Sequence variants of an antibody Fv against ribonuclease P protein component

The target is ribonuclease P protein component: MLAGAHRITTGDDYKLVVRRGVRVVGPHLVTYLRRNSDGVSVRFGFIVAKNVGDAVRRNRVRRRLKAASFDLLASTRPGTDVVIRALPSATNAPWSTLHTELAEALEKFQRTSGSSPAGKTQSSIRSAR

The starting Fv, with heavy (HC) and light (LC) chains each numbered sequentially: VH: QVQLQESGPGLVKPSETLSLTCTVSGFSISDFNWHWVRQAPGKGLEWLGVINGYGYIKYNTPFTSRLTISVDTSKNQFSLKLSSVTAADTAVYYCARSNLLPIDHWGQGTLVTVSS VL: EIVLTQSPDFQSVTPKEKVTITCRASQSVGTGLHWYQQKPDQSPKLLIKHASKLLSGIPSRFSGSGSGTDFTLTINSLEAEDAATYYCQQLNPGTYTFGQGTKLEIK

In silico complex, binder last:
């Protein structure tokens, strides 16, 4: 589904995106977005912690977020790293709600992001919600 | 001022290839997603496809065999070619922009008539 | 393929009336449903994105609601300039479609 070339694979890359990326807070997801240094890749990472639910629920949420990310891949501007943290409410959200929430975060990032990866002093953007 | 402007022949013969170009001003074509949408006379809107500024493409399923969308970043243009046209392809053709999914800017449209 | 069916196809309307247009999706699209207005001889214009988010510069008499399969566009007090054709659209993965349109004309 979501190929390895489109996955964030190291803990350091996860931390970089979470610490230095733009943060978009929604009702079910917290999405962290950052221009990456290669300017070409589109990569997704997923954080589904134990506060989301038991292992079955967490795996379902993770699988649904991977599917949503795959579907949005072609519409995502190259050179983008995305880390998606599920909130506990994500277990009860329809797949289409999670998909739309991710799409809105990407849309907001693509509208407001003007900095190159070299301009790394980004702060959090307040949600327009 | 931001503009999308369609250009190309207004008359195309059956079985030939319809070719249109959209010239973009006010934005770098690399920063957004670019659509072609058409509207037959008296009919509704029909989405044809999308390309991003780096050449990633998605076509509406009925058109996958006849439609080519391309981008030329050096000219800040993107293009449509629709092969093997018939009278059913007579329509106003719009180029359009989206930041991600919703289309937020439209060209003025250009009528293309398919006739002998 | 997701089919969007609008209702009605056509409606004659009087200024100041409340007008409701519906869009039904054959499968759930969540809130990934958008509304466009097309005045005669003009290009379409985005009115509402993501079911209910009114674009800046669009009059507040327009509103949208719904999720899943059933959506509405409401014009609370119709102005003469609102005579146009209205389209719903979805862009969820794998299916990109417009509804067939709803034409509003002034009586």
């Amino acid at each position: 589904m979501l190929a390895g070339a489109h996955r964030i694979t190291t803990g350091d890359d996860y931390k970089l995106v979470v610490r230095r990326g733009v943060r978009v807070v929604g009702p079910h997801l917290v999405t962290y977005l950052r221009r990456n240094s290669d300017g070409v890749s589109v990569r997704f990472g997923f954080i589904v912690a134990k506060n989301v639910g038991d292992a079955v629920r967490r795996n379902r949420v993770r699988r649904r977020l991977k599917a949503a990310s795959f579907d949005l891949l072609a519409s995502t501007r190259p050179g983008t790293d995305v880390v998606i943290r599920a909130l506990p409410s994500a277990t009860n959200a329809p797949w289409s709600t999670l998909h739309t929430e991710l799409a809105e975060a990407l849309e907001k990032f693509q509208r407001t992001s003007g900095s190159s990866p070299a301009g790394k002093t980004q702060s959090s953007i307040r949600s327009a919600r | 001022q931001v503009q999308l402007q369609e250009s190309g022949p207004g008359l195309v013969k059956p079985s030939e290839t319809l070719s249109l170009t959209c010239t973009v001003s006010g934005f770098s074509i690399s920063d957004f997603n670019w659509h072609w949408v058409r509207q037959a006379p008296g009919k509704g809107l029909e989405w044809l496809g999308v390309i991003n500024g780096y050449g990633y493409i998605k076509y509406n399923t009925p058109f996958t065999s006849r439609l080519t969308i391309s981008v030329d970043t050096s000219k800040n243009q993107f293009s449509l070619k629709l092969s093997s046209v018939t009278a059913a392809d007579t329509a106003v053709y719009y180029c359009a922009r989206s930041n991600l999914l919703p289309i937020d800017h439209w060209g003025q449209g250009t009528l293309v008539t398919v006739s002998s | 393929e997701i089919v969007l069916t609008q209702s009605p196809d056509f409606q004659s309307v009087t200024p100041k009336e409340k007008v409701t247009i519906t869009c039904r999706a054959s499968q759930s699209v969540g809130t990934g449903l958008h509304w466009y207005q097309q005045k005669p001889d003009q290009s379409p214009k985005l009115l509402i994105k993501h079911a209910s988010k009114l674009l800046s510069g669009i009059p507040s008499r327009f509103s949208g609601s719904g999720s899943g399969t059933d959506f509405t566009l409401t014009i609370n007090s119709l102005e003469a300039e609102d005579a146009a054709t209205y389209y719903c659209q979805q862009l969820n993965p794998g299916t990109y479609t417009f509804g067939q349109g709803t034409k509003l004309e002034i009586k």

All structures and outcomes described here are computational predictions, and none has been tested experimentally.

Step 1 introduces LC T31D in CDR-L1, where the threonine grazes target Thr100. The variant is predicted to bind worse than the starting design, which remains the baseline. It has no reliable pose, but a carboxylate may be costly to desolvate here.

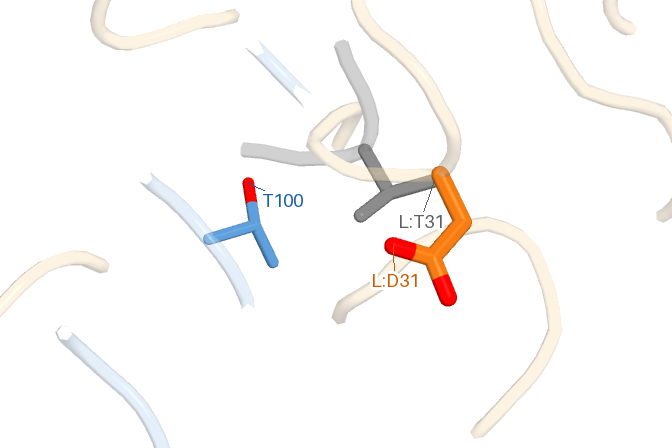
LC T31D beside target Thr100, with the old side chain gray, the new one orange and the target blue. The close-ups each come from a single predicted structure, whose polar contacts are dashed; the discussion ignores those that don't recur across predictions.

Step 2 is HC N99H in CDR-H3. The asparagine rests against target Glu107, Gln110 and Arg111, hydrogen-bonding to the Glu107 backbone and, through its own backbone, to Gln110. The modelled interface deteriorates, and the baseline stands. The new contacts are uncertain; an imidazole may fit poorly where the smaller amide sat.

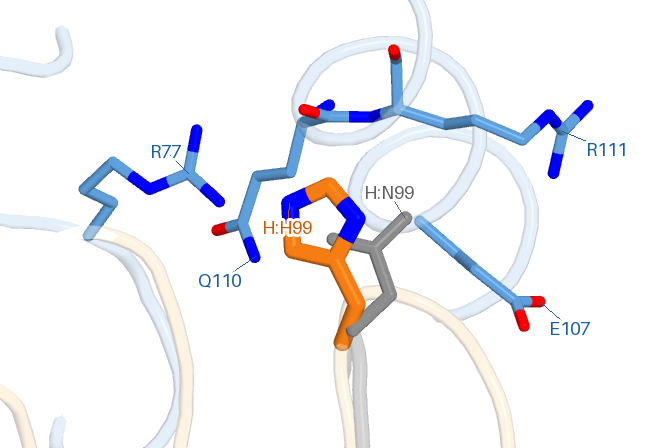
HC N99H, overlaid on the earlier pose, with target Arg77, Glu107, Gln110 and Arg111.

In step 3, LC G94F replaces a CDR-L3 glycine that has no persistent target contact. The mutation is predicted to be harmful and is dropped. No dependable pose emerges, possibly because the loop needs glycine's flexibility or lacks room for a ring.

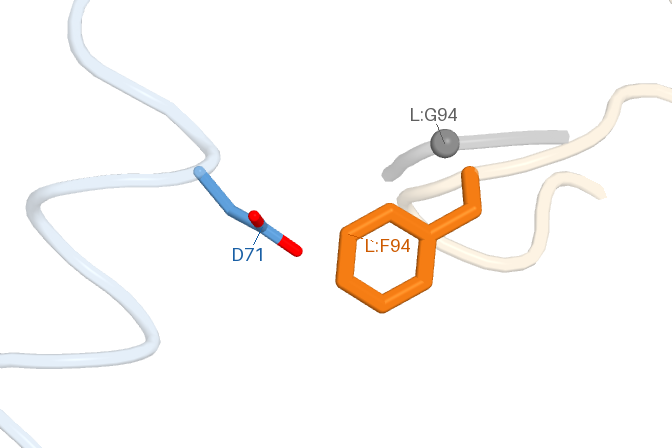
LC G94F with target Asp71.

Step 4, LC K49R, alters a framework lysine that forms a salt bridge with target Glu107 and lies near the like-charged target Arg111. Predicted binding is essentially unchanged, and the baseline keeps lysine. Arginine stays near Arg111 but lacks the salt bridge. Elsewhere, HC Asn52 gains a hydrogen bond to the target Ala74 backbone, while HC Asn99 stops packing against target Glu107 and Arg111. These changes may roughly cancel.

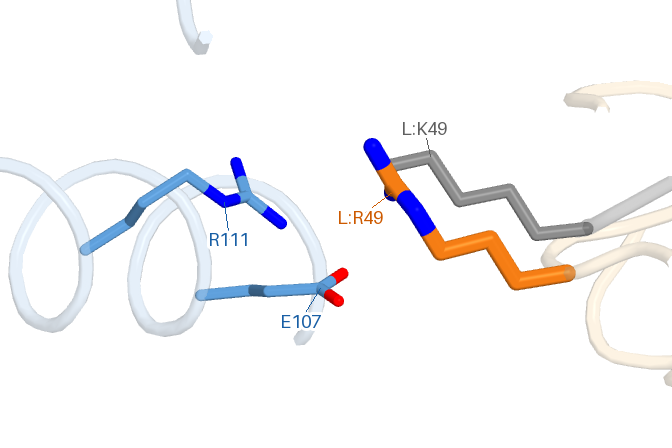
LC K49R with target Glu107 and Arg111.

Step 5 makes LC N92D in CDR-L3, where the asparagine hydrogen-bonds to target His99. This variant is predicted to bind worse and is set aside. Its placement is uncertain, but since aspartate has nearly the same shape, the added charge or lost hydrogen-bond donor is the likely cause.

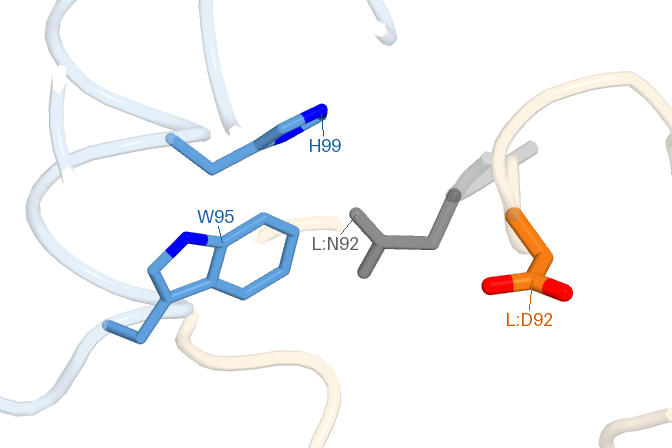
LC N92D, overlaid on the earlier pose, with target Trp95 and His99.

In step 6, LC G30N changes a CDR-L1 glycine whose backbone hydrogen-bonds to target Ser96. The modelled interface deteriorates, so glycine stays. The complex is poorly defined; a side chain may crowd this close backbone approach.

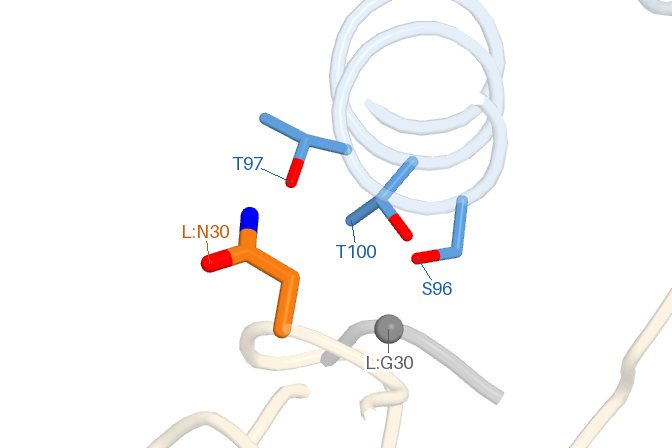
LC G30N with target Ser96, Thr97 and Thr100.

Step 7 is HC N52W in CDR-H2, where the asparagine lightly contacts target Ala74, Thr76 and Pro78. Tryptophan is predicted to be harmful and is not retained. The Fv cannot be placed reliably, perhaps because the indole is too large for this site.

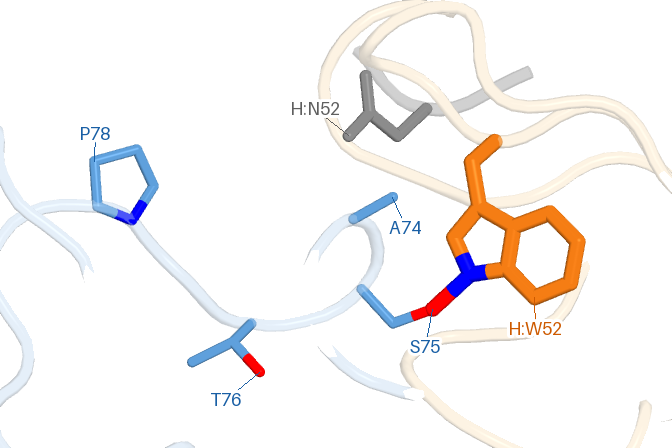
HC N52W with target Ala74, Ser75, Thr76 and Pro78.

Step 8, LC P93G, removes a CDR-L3 proline that lies against target Asp71. The Fv is predicted to bind worse, and the baseline holds. No clear binding geometry results. Glycine gives up the ring's packing surface and may loosen the loop.

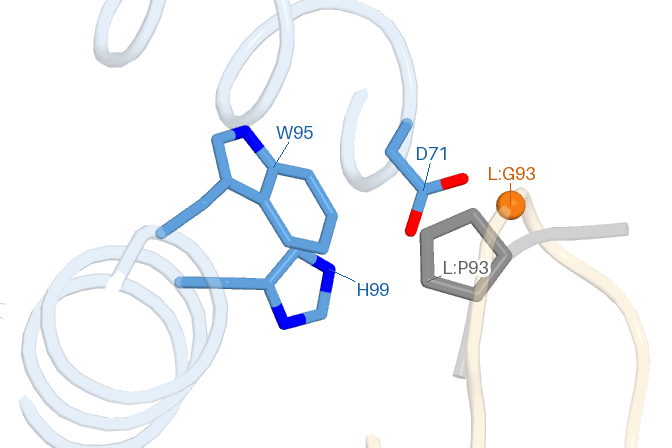
LC P93G with target Asp71, Trp95 and His99.

In step 9, LC S28R replaces a CDR-L1 serine in marginal contact with target Ser96. The modelled interface deteriorates, and serine is kept. Arginine's contacts cannot be assigned, though a long, charged side chain may suit this small polar neighbour poorly.

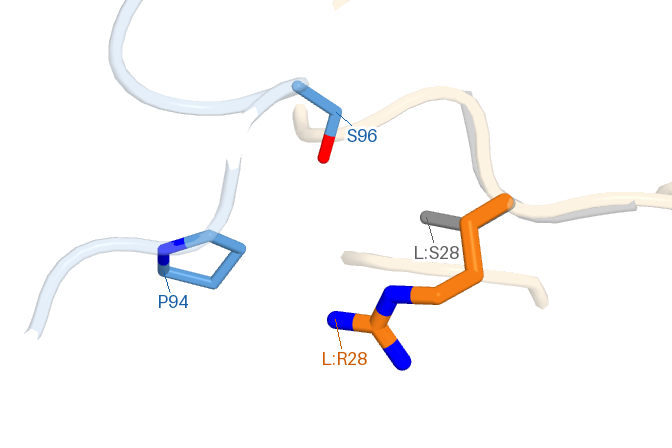
LC S28R, overlaid on the earlier pose, with target Pro94 and Ser96.

Step 10 returns to the proline resting on target Asp71, with LC P93N. The mutation is predicted to be harmful and is discarded. The pose is again uncertain. Like glycine, a short polar side chain may fail to replace proline's aliphatic surface.

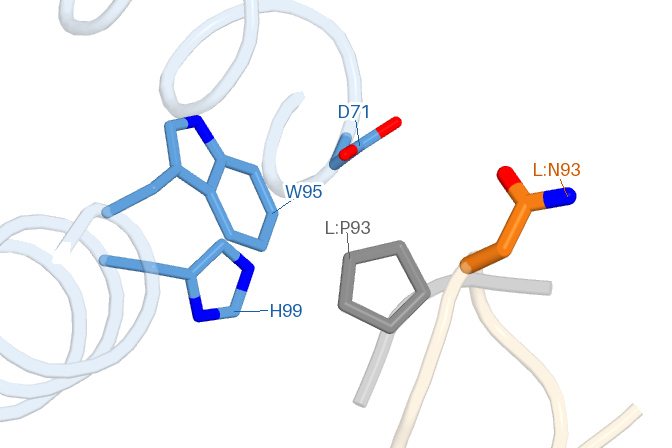
LC P93N, overlaid on the earlier pose, with target Asp71, Trp95 and His99.

Step 11 tests LC T31H at the threonine that brushes target Thr100. The variant is predicted to bind worse, leaving the baseline in place. It yields no trustworthy contacts, but the aspartate and histidine results together suggest a preference for a small, neutral residue.

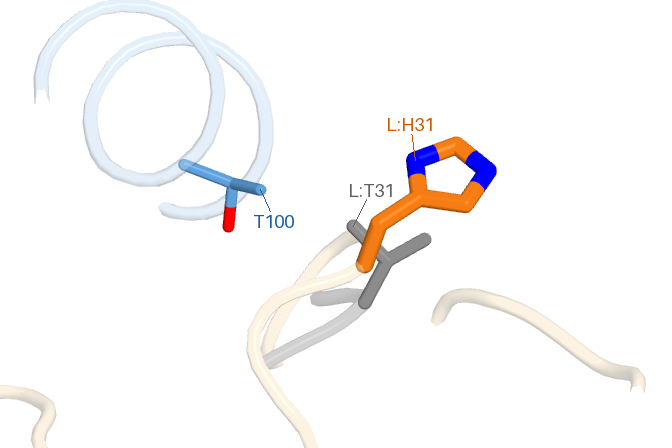
LC T31H with target Thr100.

In step 12, HC N52L replaces the asparagine bordering target Ala74, Thr76 and Pro78. The modelled interface deteriorates, and leucine is dropped. No settled pose is found. Because leucine is much smaller than tryptophan, lost polarity near the target backbone may explain both results better than bulk alone.

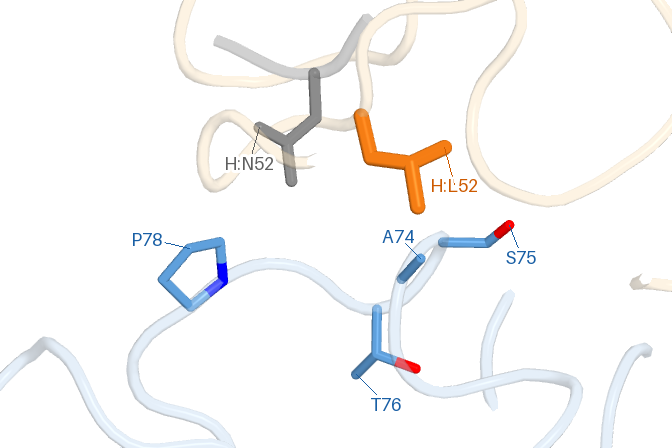
HC N52L, overlaid on the earlier pose, with target Ala74, Ser75, Thr76 and Pro78.

Step 13, HC N99E, revisits the asparagine that hydrogen-bonds with target Glu107 and Gln110 and also contacts Arg111. Glutamate is predicted to be harmful, so asparagine remains. The binding mode is unresolved. Glutamate might be repelled by target Glu107 and, like histidine, probably cannot reproduce the compact amide's bonding geometry.

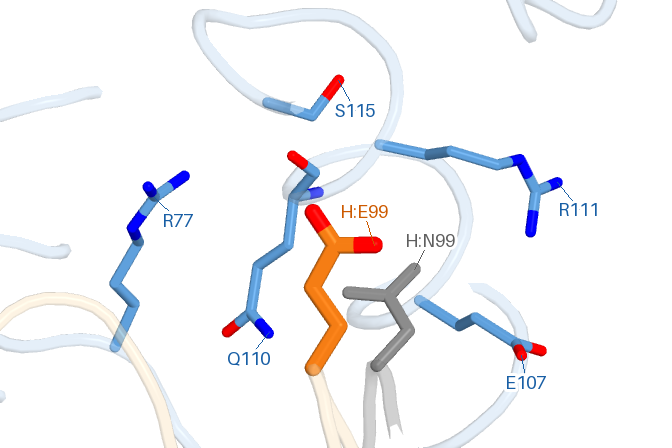
HC N99E with target Arg77, Glu107, Gln110, Arg111 and Ser115.

Step 14 makes HC G53S at a CDR-H2 glycine with no sustained target contact. The variant is predicted to bind better and becomes the baseline. Serine makes no lasting contact either, and HC Asn99 loses its packing against target Gln110 and Arg111. The contacts do not explain the gain; an effect on loop conformation is possible.

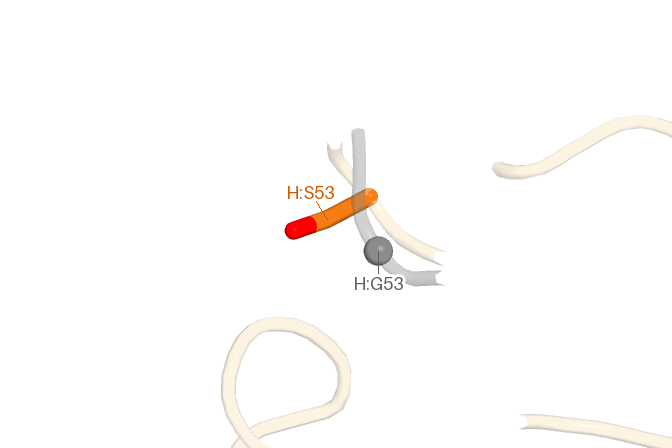
HC G53S, with the earlier binder overlaid on the variant's pose and no target residue near enough to draw.

In step 15, LC L91Y replaces a CDR-L3 leucine that does not consistently reach the target. The modelled interface improves, and the mutation joins HC G53S in the baseline. Tyrosine packs against target His99, suggesting that its longer aromatic side chain spans a gap that leucine leaves open.

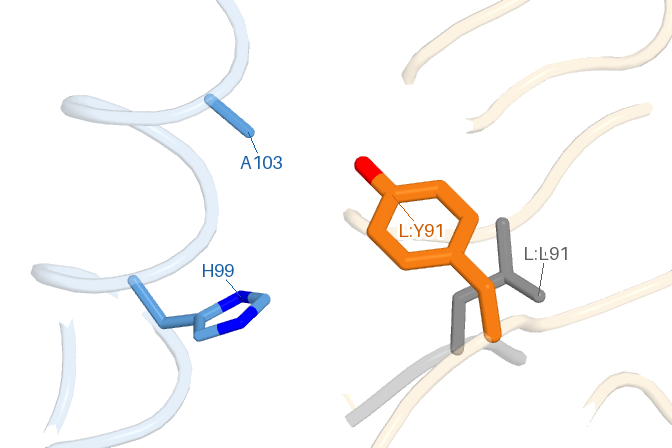
LC L91Y with target His99 and Ala103.

Step 16 is LC P93K, at a proline that only skims target Asp71 in the current baseline. The variant is predicted to bind far better, and the mutation is kept. Lysine itself hardly contacts Asp71, but the pose shifts. HC Tyr54 now packs against target Val42, the LC Thr31 backbone hydrogen-bonds to target Thr100, and LC Tyr91 hydrogen-bonds to the target Asp71 backbone. HC Asn99 loses its backbone bond to target Gln110. The gain probably reflects this repositioning, perhaps helped by a positive charge near Asp71 and an aliphatic stem, which glycine and asparagine lack. Those mutations were made on an earlier baseline, however, so the comparison is imperfect.

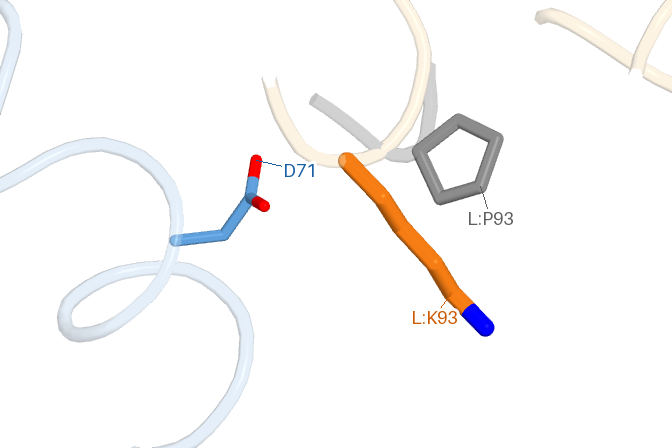
LC P93K with target Asp71.

The best design of the series carries HC G53S, LC L91Y and LC P93K, has a confidently modelled interface, and is predicted to bind far better than the start: VH: QVQLQESGPGLVKPSETLSLTCTVSGFSISDFNWHWVRQAPGKGLEWLGVINSYGYIKYNTPFTSRLTISVDTSKNQFSLKLSSVTAADTAVYYCARSNLLPIDHWGQGTLVTVSS VL: EIVLTQSPDFQSVTPKEKVTITCRASQSVGTGLHWYQQKPDQSPKLLIKHASKLLSGIPSRFSGSGSGTDFTLTINSLEAEDAATYYCQQYNKGTYTFGQGTKLEIK

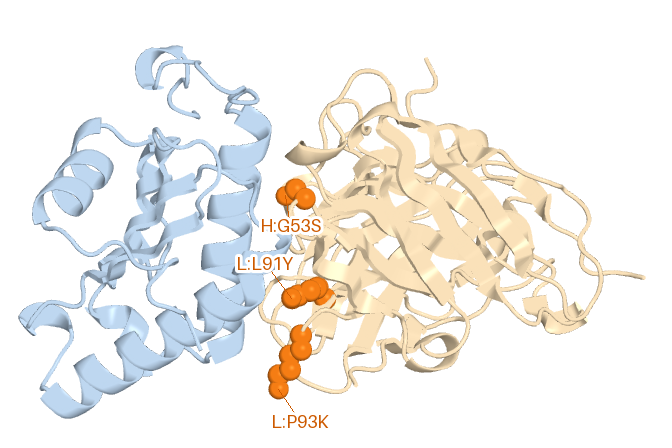
The final complex, with the target pale blue, the Fv pale orange and the side chains that differ from the start as orange spheres.

Against this target, the predictions favor a binder that combines hydrophobic packing with polar partners along the helix bearing Glu104 and Glu107. HC Leu100 sits against target Ser75, Ala103, Leu106 and Glu107, flanked by HC Leu101 on target Leu72 and HC Pro102 on Glu107. LC Lys49 and Lys53 form salt bridges with target Glu107 and Glu104, respectively, and LC His50 contacts both. Of these positions only LC 49 is varied, with arginine offering no advantage, so the others' roles rest on modelled contacts alone. Nearby, HC 99 favors a compact, neutral amide that bonds to the target Glu107 backbone and Gln110.

On the adjoining surface, the models favor aromatic rings and hydrogen bonds to the target backbone. LC Tyr91 bridges target Asp71 and His99, HC Tyr54 covers target Val42 and Pro78, and HC Asn33 and Asn52 bond to the backbones of target Ser75 and Ala74. Serine at HC 53 and lysine at LC 93 are also preferred, apparently for indirect reasons.

The predictions disfavor the acidic replacements at LC 31, LC 92 and HC 99, histidine at LC 31 or HC 99, hydrophobic residues at HC 52, and glycine or asparagine at LC 93. They also favor keeping LC Ser28, Gly30 and Gly94 small, since a residue with little target contact does not necessarily have room to grow.